# Antibody recognition of a bacterial GIY-YIG protein

The target was a bacterial GIY-YIG domain-containing protein, possibly represented here by a single domain. Its site spanned β-strands and neighbouring helices and loops, and mixed hydrophobic side chains with charged ones.

Target sequence: MDKHYVYILKCKDNSLYTGWTTDIEKRLKAHNSGKGAKYTKSRKPVELVYKEEFDNKSDALRREAAIKSLTRKQKLALINKH

Starting antibody Fv: VH: QVQLQQSGPRLVRPSQTLSLTCAISGDSISRNVNSWSWIRQSPSRGLEWLGRTYLKYRWLNDYAVSVKSRITVNPDTSRNQFTLQLNSVTPEDTALYYCARFDTLHDYFDIWGQGTLVTVSS VL: QSALTQPASVSGSPGQSITISCTGTSSEIGDNNAISWYQQHPDKAPKVLLYLVSKRPSGVSSRFSGSKSGNTASLTISGLQAEDQADYHCSSRVSFDYVVFGGGTKLTVL

Co-folded model of the target and the binder:
């Protein structure tokens, strides 16, 4: 109920997508059914490759923005170190 | 460096359960980018992927159709290891068994255990 | 769910180029880029040579290259060396939830 997640997906074209959610299962199913986001709709299937958990929405949104500003190389480093 | 160390008995009698363990060092079994597989190899069949366990929103499994009714792959997060259980074995299950880490970002097996030759005979 | 088809054996002389084929269905090979190749020396675990058809992990020699055409993926070894004598396996992540291997190819360096 109080959990917020920032996550990274690998798309079919090997691009990376960053998002946030309160429910990873529901959100992943939405992406893979084409109801998730415009970016992922044309790049299905997608697969979870990274997540971080937060106790509040503000911290999650701040982190999501930070991760979205990273280069692909920096995102790969994050995924492989964690 | 990441290493996979296998253990388990090398002789199993027909109809019994084959059980193997793969211990992970240098990495956490709980990383989302990885999945953890069992693969076996025999002269007649070559390499054969058997199944995997992996963590997304919960621990999940996928199993090869050929063994799906008899296989269980379980994570043990407290010991940072995963196991293979293959029930009701026959001599056709005699093989060299490997555990392996699969990198789901790049779609290949990047780390393999040392292999365990399991013989199924009376 | 049959294994991918590879020739049982190939041979070549030092310095030559050889190619090993890996054939499957459209879902296994033709429409699928999640194809990898492994080298396996006697009594050793397999080691990855190529992933995503043609990409090399760090530390793998540029003598190893990969391609596909139609439902056949190919591994090419140029400048063949004695230490290339090994078994070679192709693999495909066929769907979200399973992996298939080829039958394996024994390479002999004459």
């Amino acid at each position: 109920m109080d959990k917020h997640y920032v996550y990274i997906l690998k798309c079919k074209d090997n691009s990376l997508y960053t998002g946030w959610t309160t429910d990873i299962e529901k959100r992943l199913k939405a992406h893979n059914s084409g109801k998730g986001a415009k970016y992922t709709k044309s790049r299905k299937p997608v697969e979870l490759v990274y997540k971080e958990e937060f106790d509040n929405k503000s911290d999650a949104l701040r982190r999501e923005a930070a991760i979205k500003s990273l280069t692909r190389k920096q995102k790969l480093a994050l995924i492989n170190k964690h | 460096q990441v290493q996979l160390q296998q253990s388990g008995p090398r002789l199993v009698r027909p109809s019994q359960t084959l059980s193997l363990t793969c211990a992970i060092s240098g990495d956490s079994i709980s990383r989302n980018v990885n999945s953890w597989s069992w693969i076996r190899q025999s002269p007649s069949r070559g390499l054969e992927w058997l199944g995997r366990t992996y963590l997304k929103y919960r621990w999940l499994n996928d199993y090869a159709v050929s063994v799906k009714s008899r296989i269980t792959v379980n994570p043990d997060t407290s010991r940072n290891q995963f196991t293979l259980q293959l029930n009701s074995v026959t001599p056709e299950d005699t093989a060299l068994y490997y555990c392996a880490r699969f990198d789901t970002l790049h779609d290949y097996f990047d780390i393999w255990g040392q292999g365990t030759l399991v013989t199924v005979s009376s | 769910q049959s294994a991918l088809t590879q020739p049982a054996s190939v041979s070549g002389s030092p310095g030559q180029s050889i190619t090993i084929s890996c054939t499957g269905t459209s879902s296994e090979i033709g429409d699928n880029n999640a194809i990898s190749w492994y080298q396996q020396h006697p009594d050793k675990a397999p080691k990855v040579l190529l992933y995503l058809v043609s990409k090399r992990p760090s530390g793998v020699s540029s003598r190893f290259s990969g391609s596909k055409s139609g439902n056949t993926a190919s591994l090419t070894i140029s400048g063949l060396q004695a230490e290339d004598q090994a078994d070679y396996h192709c693999s495909s992540r066929v769907s979200f939830d399973y992996v298939v291997f080829g039958g394996g190819t024994k390479l002999t360096v004459l």

All structures and outcomes described here were computed predictions, and none was tested by experiment. The prefixes H: and L: mark the binder's heavy and light chains, while target residues carry no prefix. Numbering is sequential along each chain and follows no antibody scheme.

## Step 1. H:N32V and H:D103N

It would seem from the prediction that H:N32V with H:D103N left affinity far higher than in the starting design. In CDR-H1, H:Asn32 had touched only Val49, whereas valine lay against Leu48, Val49 and Lys51, a stretch of strand that plausibly suited a nonpolar group. In CDR-H3, H:Asp103 had lacked a steady partner, and its neutral amide replacement hydrogen-bonded to Asn80. Either mutation could have contributed, and both were carried forward.

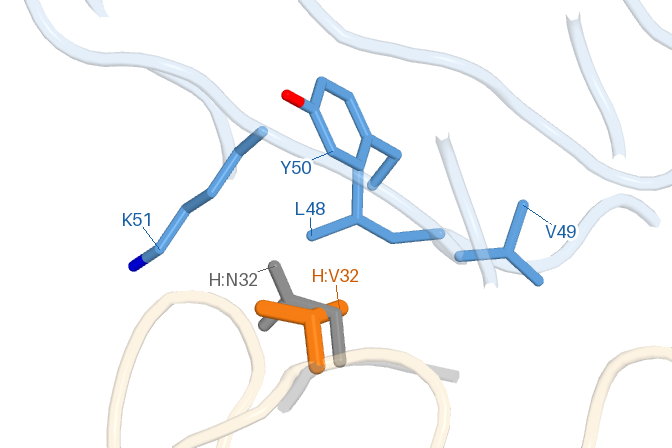
H:N32V beside Leu48, Val49, Tyr50 and Lys51, with the old side chain gray, the new one orange and target residues blue. Throughout, dashed lines are the polar contacts of just the one model drawn; the description keeps to bonds found in a majority of the models.

## Step 2. H:L105T and H:D107L

For the H:L105T and H:D107L variant, the computed verdict was a severely impaired binder. In CDR-H3, H:Leu105 had rested on the helical residues Leu76 and Ile79, and H:Asp107 had formed a salt bridge with Lys10. The variant could not be placed reliably, so reduced hydrophobic contact and the loss of that charge pair were only likely causes.

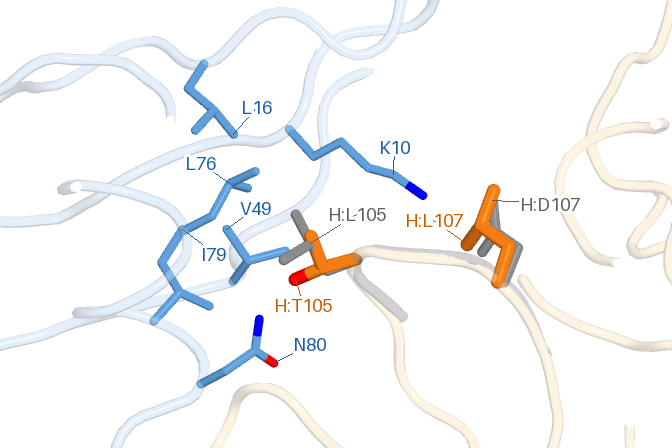
H:L105T and H:D107L overlaid on the earlier pose, near Lys10, Leu76 and Ile79.

## Step 3. H:R31S and H:T104Y

Judged against the best design so far, H:R31S with H:T104Y conferred greatly diminished predicted binding. H:Arg31 in CDR-H1 had hydrogen-bonded to the backbone of Ile79 and Asn80. H:Thr104 had touched Glu47 and bonded through its own backbone to Lys10. No dependable pose emerged; serine may have lacked the reach, or tyrosine the room.

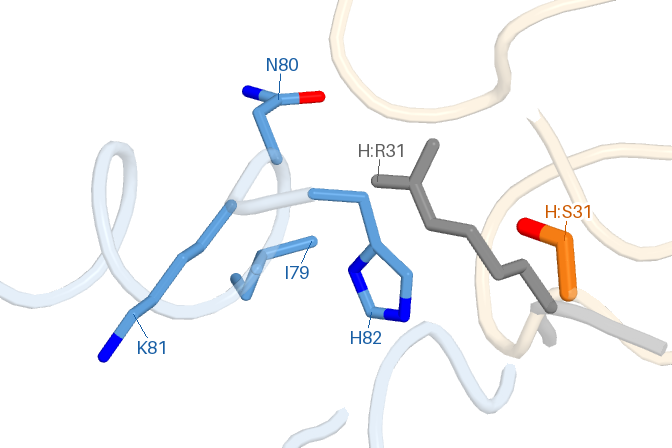
H:R31S overlaid on the earlier pose, near Ile79, Asn80 and His82.

## Step 4. H:L105F and L:F96R

The modelled consequence of H:L105F with L:F96R was sharply weakened binding. L:Phe96 in CDR-L3 had covered Pro45, Val46 and Glu47, while H:Leu105 had met Leu76 and Ile79. The new arrangement was uncertain. A rigid ring might have fitted poorly at H:105, and a flexible, charged arginine might have been a poor substitute for the flat face at L:96.

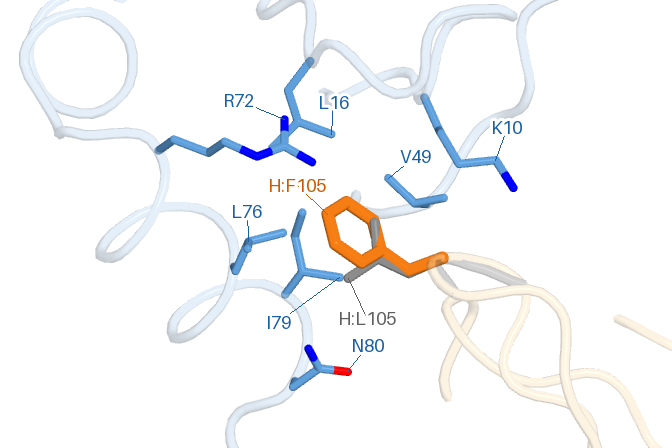
H:L105F overlaid on the earlier pose, near Val49, Leu76 and Ile79.

## Step 5. H:D107Y and L:R93H

H:D107Y with L:R93H appeared to leave predicted affinity far lower. H:Asp107 had paired with Lys10, and L:Arg93 in CDR-L3 with Glu47, although the arginine also lay near the like charge of Lys10. With no trustworthy pose to inspect, the simplest inference was that giving up these salt bridges cost more than any relief of repulsion returned.

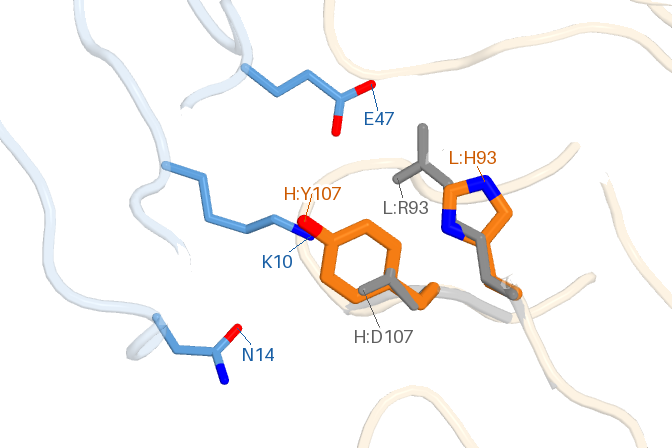
H:D107Y and L:R93H overlaid on the earlier pose, near Lys10, Asn14 and Glu47.

## Step 6. H:K56R and H:Y57F

The predicted verdict on H:K56R with H:Y57F, both in CDR-H2, was a much poorer binder. Arginine retained the lysine's contact with Leu48 and its hydrogen bonds to Leu48 and Lys51, and added a salt bridge with Glu47. Phenylalanine lay against Ile24 and Glu25 as tyrosine had. These contacts did not explain the loss.

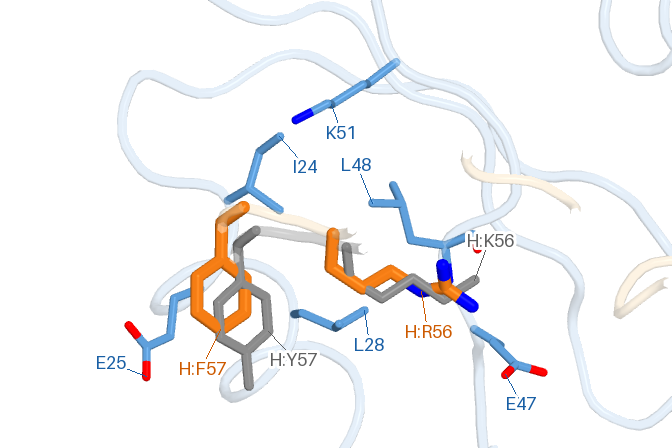
H:K56R and H:Y57F with Ile24, Glu25, Glu47, Leu48 and Lys51.

## Step 7. H:R31W and H:L105N

Relative to the best design so far, H:R31W with H:L105N conferred far weaker computed binding. The mutations removed the guanidinium group near the backbone of Ile79 and Asn80, and put a polar amide where leucine had met Leu76 and Ile79. Either mismatch could have mattered, but the variant's placement was too uncertain to show new contacts.

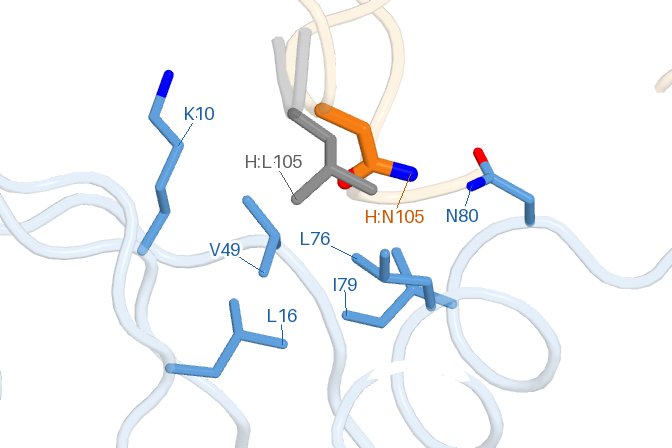
H:L105N overlaid on the earlier pose, near Val49, Leu76 and Ile79.

## Step 8. H:K56Q and L:L52Y

The expected consequence of H:K56Q with L:L52Y was roughly preserved binding. Glutamine still touched Leu48 and hydrogen-bonded to its backbone, but the bond from the binder's backbone to Lys51 disappeared. In CDR-L2, L:Leu52 had only grazed Asn14, whereas tyrosine lay against it and hydrogen-bonded to both Asn14 and Lys10. Gain and loss may have cancelled, and the step 1 design remained the best so far.

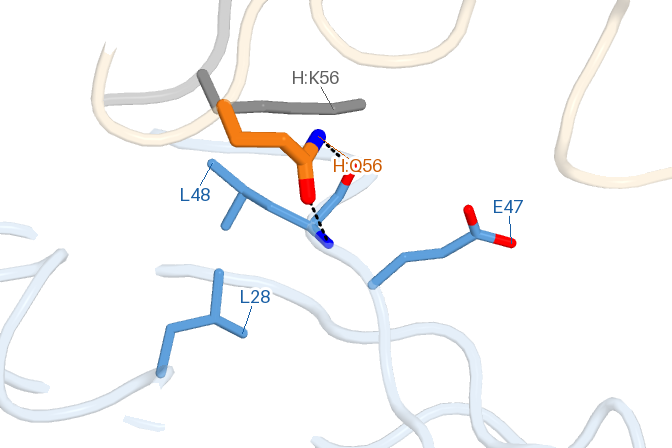
H:K56Q with Leu28, Glu47 and Leu48.

## Step 9. H:T104N and H:L105I

H:T104N with H:L105I seemed to leave modelled affinity higher. H:Asn104 kept the threonine's backbone bond to Lys10 and its contact with Glu47. H:Ile105 retained Leu76, exchanged Ile79 for Val49, and gained a hydrogen bond from its backbone to Asn14. H:Asp107 also no longer sat close to the like-charged Glu47. A better seating of CDR-H3 between strand and helix was a plausible reason, and both mutations were kept.

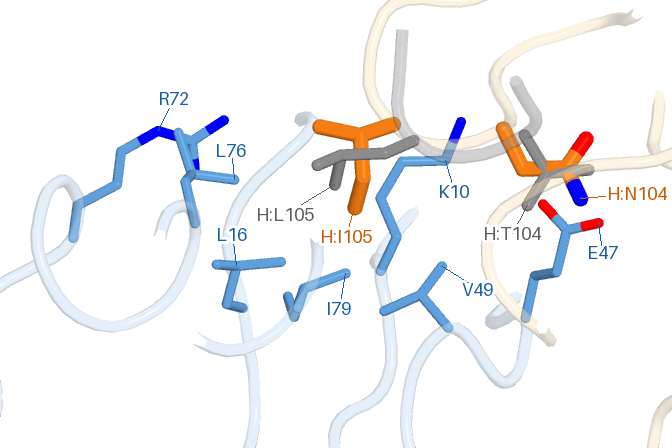
H:T104N and H:L105I with Lys10, Glu47, Val49, Leu76 and Ile79.

## Step 10. H:I105W and L:R93N

For H:I105W with L:R93N, the modelled verdict was a badly impaired binder. Tryptophan may have been too bulky for the isoleucine's place against Val49 and Leu76, and neutral asparagine could not reproduce the salt bridge from L:Arg93 to Glu47. No reliable pose was available to distinguish these explanations.

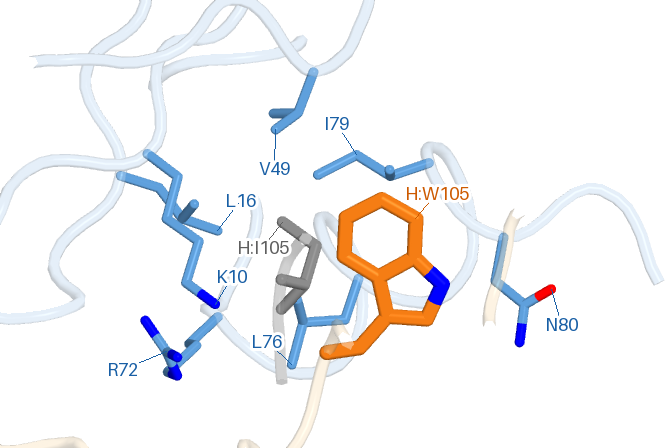
H:I105W with Lys10, Val49, Leu76 and Ile79.

## Step 11. H:R52S and L:L52F

Compared with the best design so far, H:R52S with L:L52F conferred greatly reduced predicted binding. H:Arg52 in CDR-H2 had only brushed Glu47, and serine made no lasting contact. L:Phe52 stayed as marginal to Asn14 as leucine had been. Nevertheless, the binder shifted on the target and H:Ile105 lost its backbone bond to Asn14, suggesting that a residue with little direct contact could influence the whole interface.

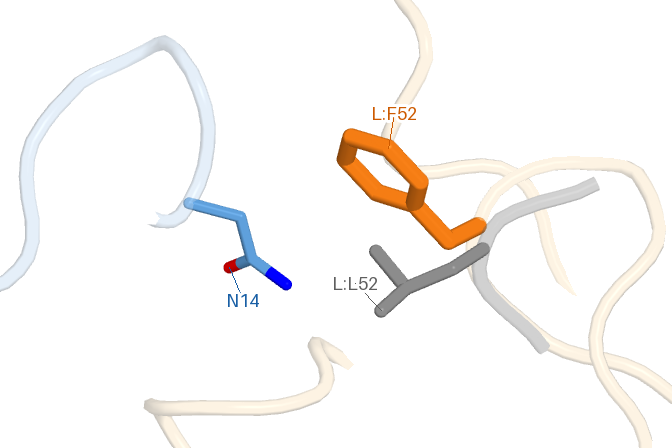
L:L52F beside Asn14.

## Step 12. H:V33Y and H:N103D

The computed consequence of H:V33Y with H:N103D was much weaker binding. In CDR-H1, H:Val33 had touched Ile79, and tyrosine reached Val49 and Asn80 as well, but neighbouring H:Val32 lost Lys51. Restoring aspartate at H:103 removed what had become a faint contact with Asn80. The larger ring may have disturbed its loop, or the returning charge may have been unfavourable without a partner.

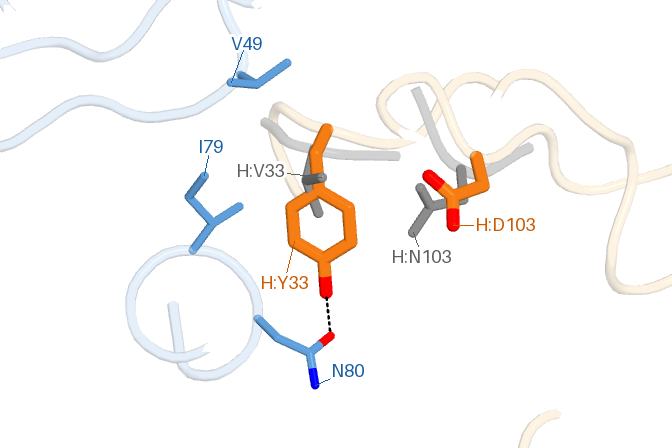
H:V33Y and H:N103D with Val49, Ile79 and Asn80.

## Step 13. H:K56W and L:F96W

It would seem that H:K56W with L:F96W left predicted affinity much lower. In the best design so far, H:Lys56 had formed a salt bridge with Glu47 and a hydrogen bond to the Leu48 backbone. Tryptophan gave up both while reaching Leu28. L:Trp96 covered the same residues as phenylalanine. Elsewhere, H:Val32 gained Tyr50, H:Ile105 lost its bond to Asn14, and H:Asp107 again approached Glu47. The added packing apparently failed to offset poorer polar interactions.

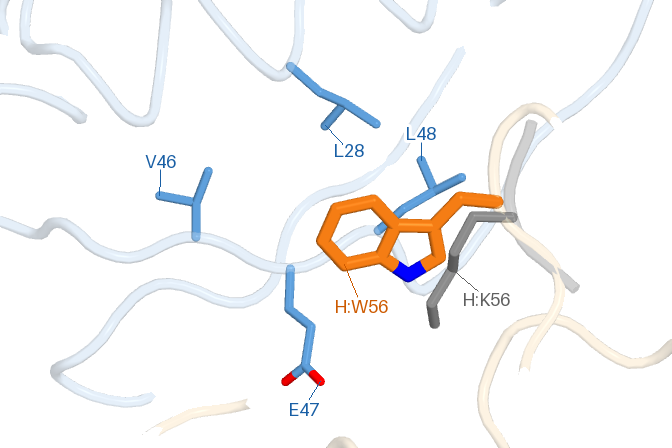
H:K56W with Leu28, Val46, Glu47 and Leu48.

## Step 14. H:L55Y and L:L52E

The predicted verdict on H:L55Y with L:L52E was an improved binder. H:Leu55 in CDR-H2 had lacked a stable target contact, whereas the longer, hydroxyl-bearing tyrosine hydrogen-bonded to Lys51. L:Glu52, like leucine, only grazed Asn14. Hydrogen bonds also formed from H:Arg31 to the His82 backbone and from H:Asn103 to Asn80, while that from H:Ile105 to Asn14 was lost. Tyrosine offered the more visible explanation, but its effect was not isolated. Both mutations were carried forward.

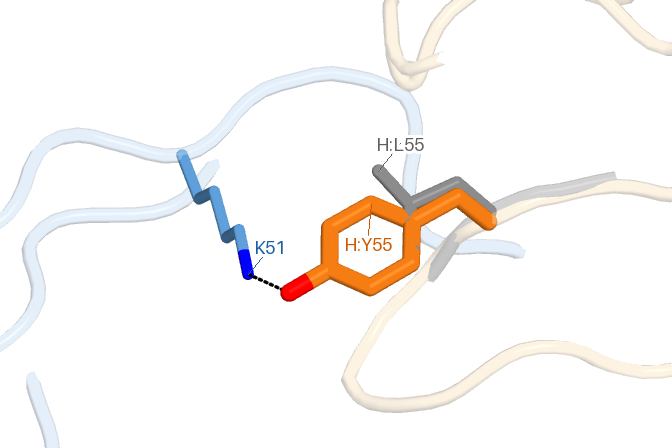
H:L55Y beside Lys51.

## Step 15. H:K56Y and L:F96Y

Judged against the best design so far, H:K56Y with L:F96Y conferred far poorer modelled binding. H:Tyr56 reached Leu28 and hydrogen-bonded to Glu47, but lost the lysine's bond to the Leu48 backbone. Its neighbours also lost partners, H:Tyr55 parting from Lys51 and H:Tyr57 from Leu28. L:Phe96 had covered Lys10, Pro45, Val46 and Glu47, whereas tyrosine retained only Glu47. Crowding in CDR-H2 and a poorly accommodated hydroxyl in CDR-L3 were both possible causes.

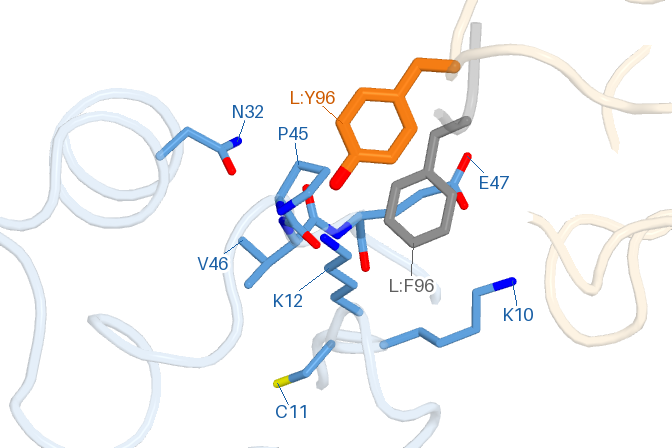
L:F96Y with Lys10, Pro45, Val46 and Glu47.

## Step 16. H:Y55R and H:I105N

The predicted consequence of H:Y55R with H:I105N was greatly weakened binding. Arginine brought a positive charge where tyrosine had bonded to Lys51, and asparagine brought polarity where isoleucine had lain against Lys10, Val49 and Leu76. Repulsion and lost hydrophobic contact were reasonable inferences, although the complex could not be modelled with confidence.

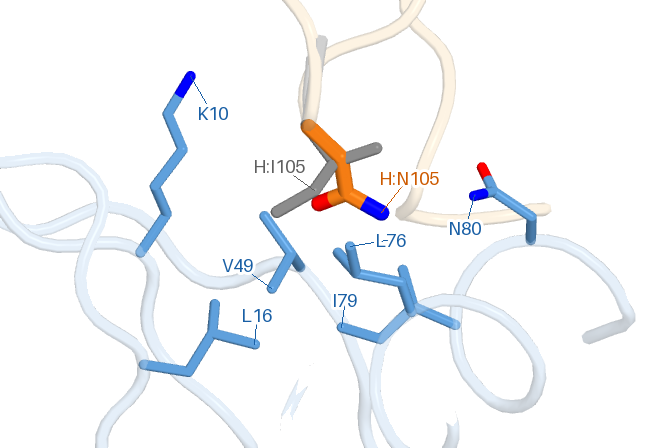
H:I105N overlaid on the earlier pose, near Lys10, Val49 and Leu76.

## The best design and the target's preferences

The step 14 design ranked best overall, with predicted binding far better than that of the start. It carried H:N32V, H:L55Y, H:D103N, H:T104N, H:L105I and L:L52E, and its interface was modelled with confidence.

Final sequence: VH: QVQLQQSGPRLVRPSQTLSLTCAISGDSISRVVNSWSWIRQSPSRGLEWLGRTYYKYRWLNDYAVSVKSRITVNPDTSRNQFTLQLNSVTPEDTALYYCARFNNIHDYFDIWGQGTLVTVSS VL: QSALTQPASVSGSPGQSITISCTGTSSEIGDNNAISWYQQHPDKAPKVLLYEVSKRPSGVSSRFSGSKSGNTASLTISGLQAEDQADYHCSSRVSFDYVVFGGGTKLTVL

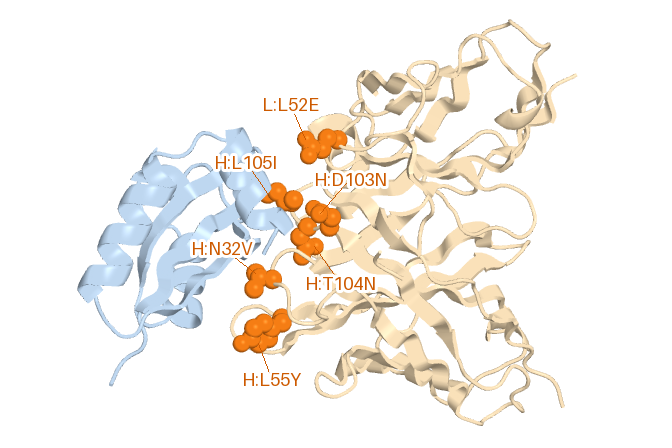
The whole final complex, with the target pale blue, the binder pale orange and side chains that differ from the start as orange spheres.

Because mutations came in pairs, the preferences at single positions remained inferences. The predictions favoured compact aliphatic side chains against the hydrophobic surface formed by Leu48, Val49, Leu76 and Ile79: valines at H:32 and H:33, and isoleucine or leucine at H:105. Flanking these, they favoured H:Tyr57 on the helix bearing Ile24 and Leu28, and L:Phe96 across Pro45 to Glu47.

For polar recognition, they favoured complementary charges, with H:Asp107 facing Lys10 and L:Arg93 facing Glu47, and long hydrogen-bond donors, H:Arg31 and H:Lys56, reaching the target's backbone. Glutamine was tolerated at H:56 alongside L:Tyr52. Further hydrogen bonds ran from H:Tyr55 to Lys51, from H:Asn103 to Asn80, and from the backbone of H:Asn104 to Lys10.

The predictions argued against polar or aromatic residues at H:105, side chains bulkier than lysine at H:56, and replacement of H:Arg31, H:Asp107, L:Arg93 or L:Phe96. Even a seemingly peripheral residue such as H:Arg52 warranted caution. Overall, they favoured a close aliphatic fit bordered by matched polar partners over larger side chains that merely touched more of the target.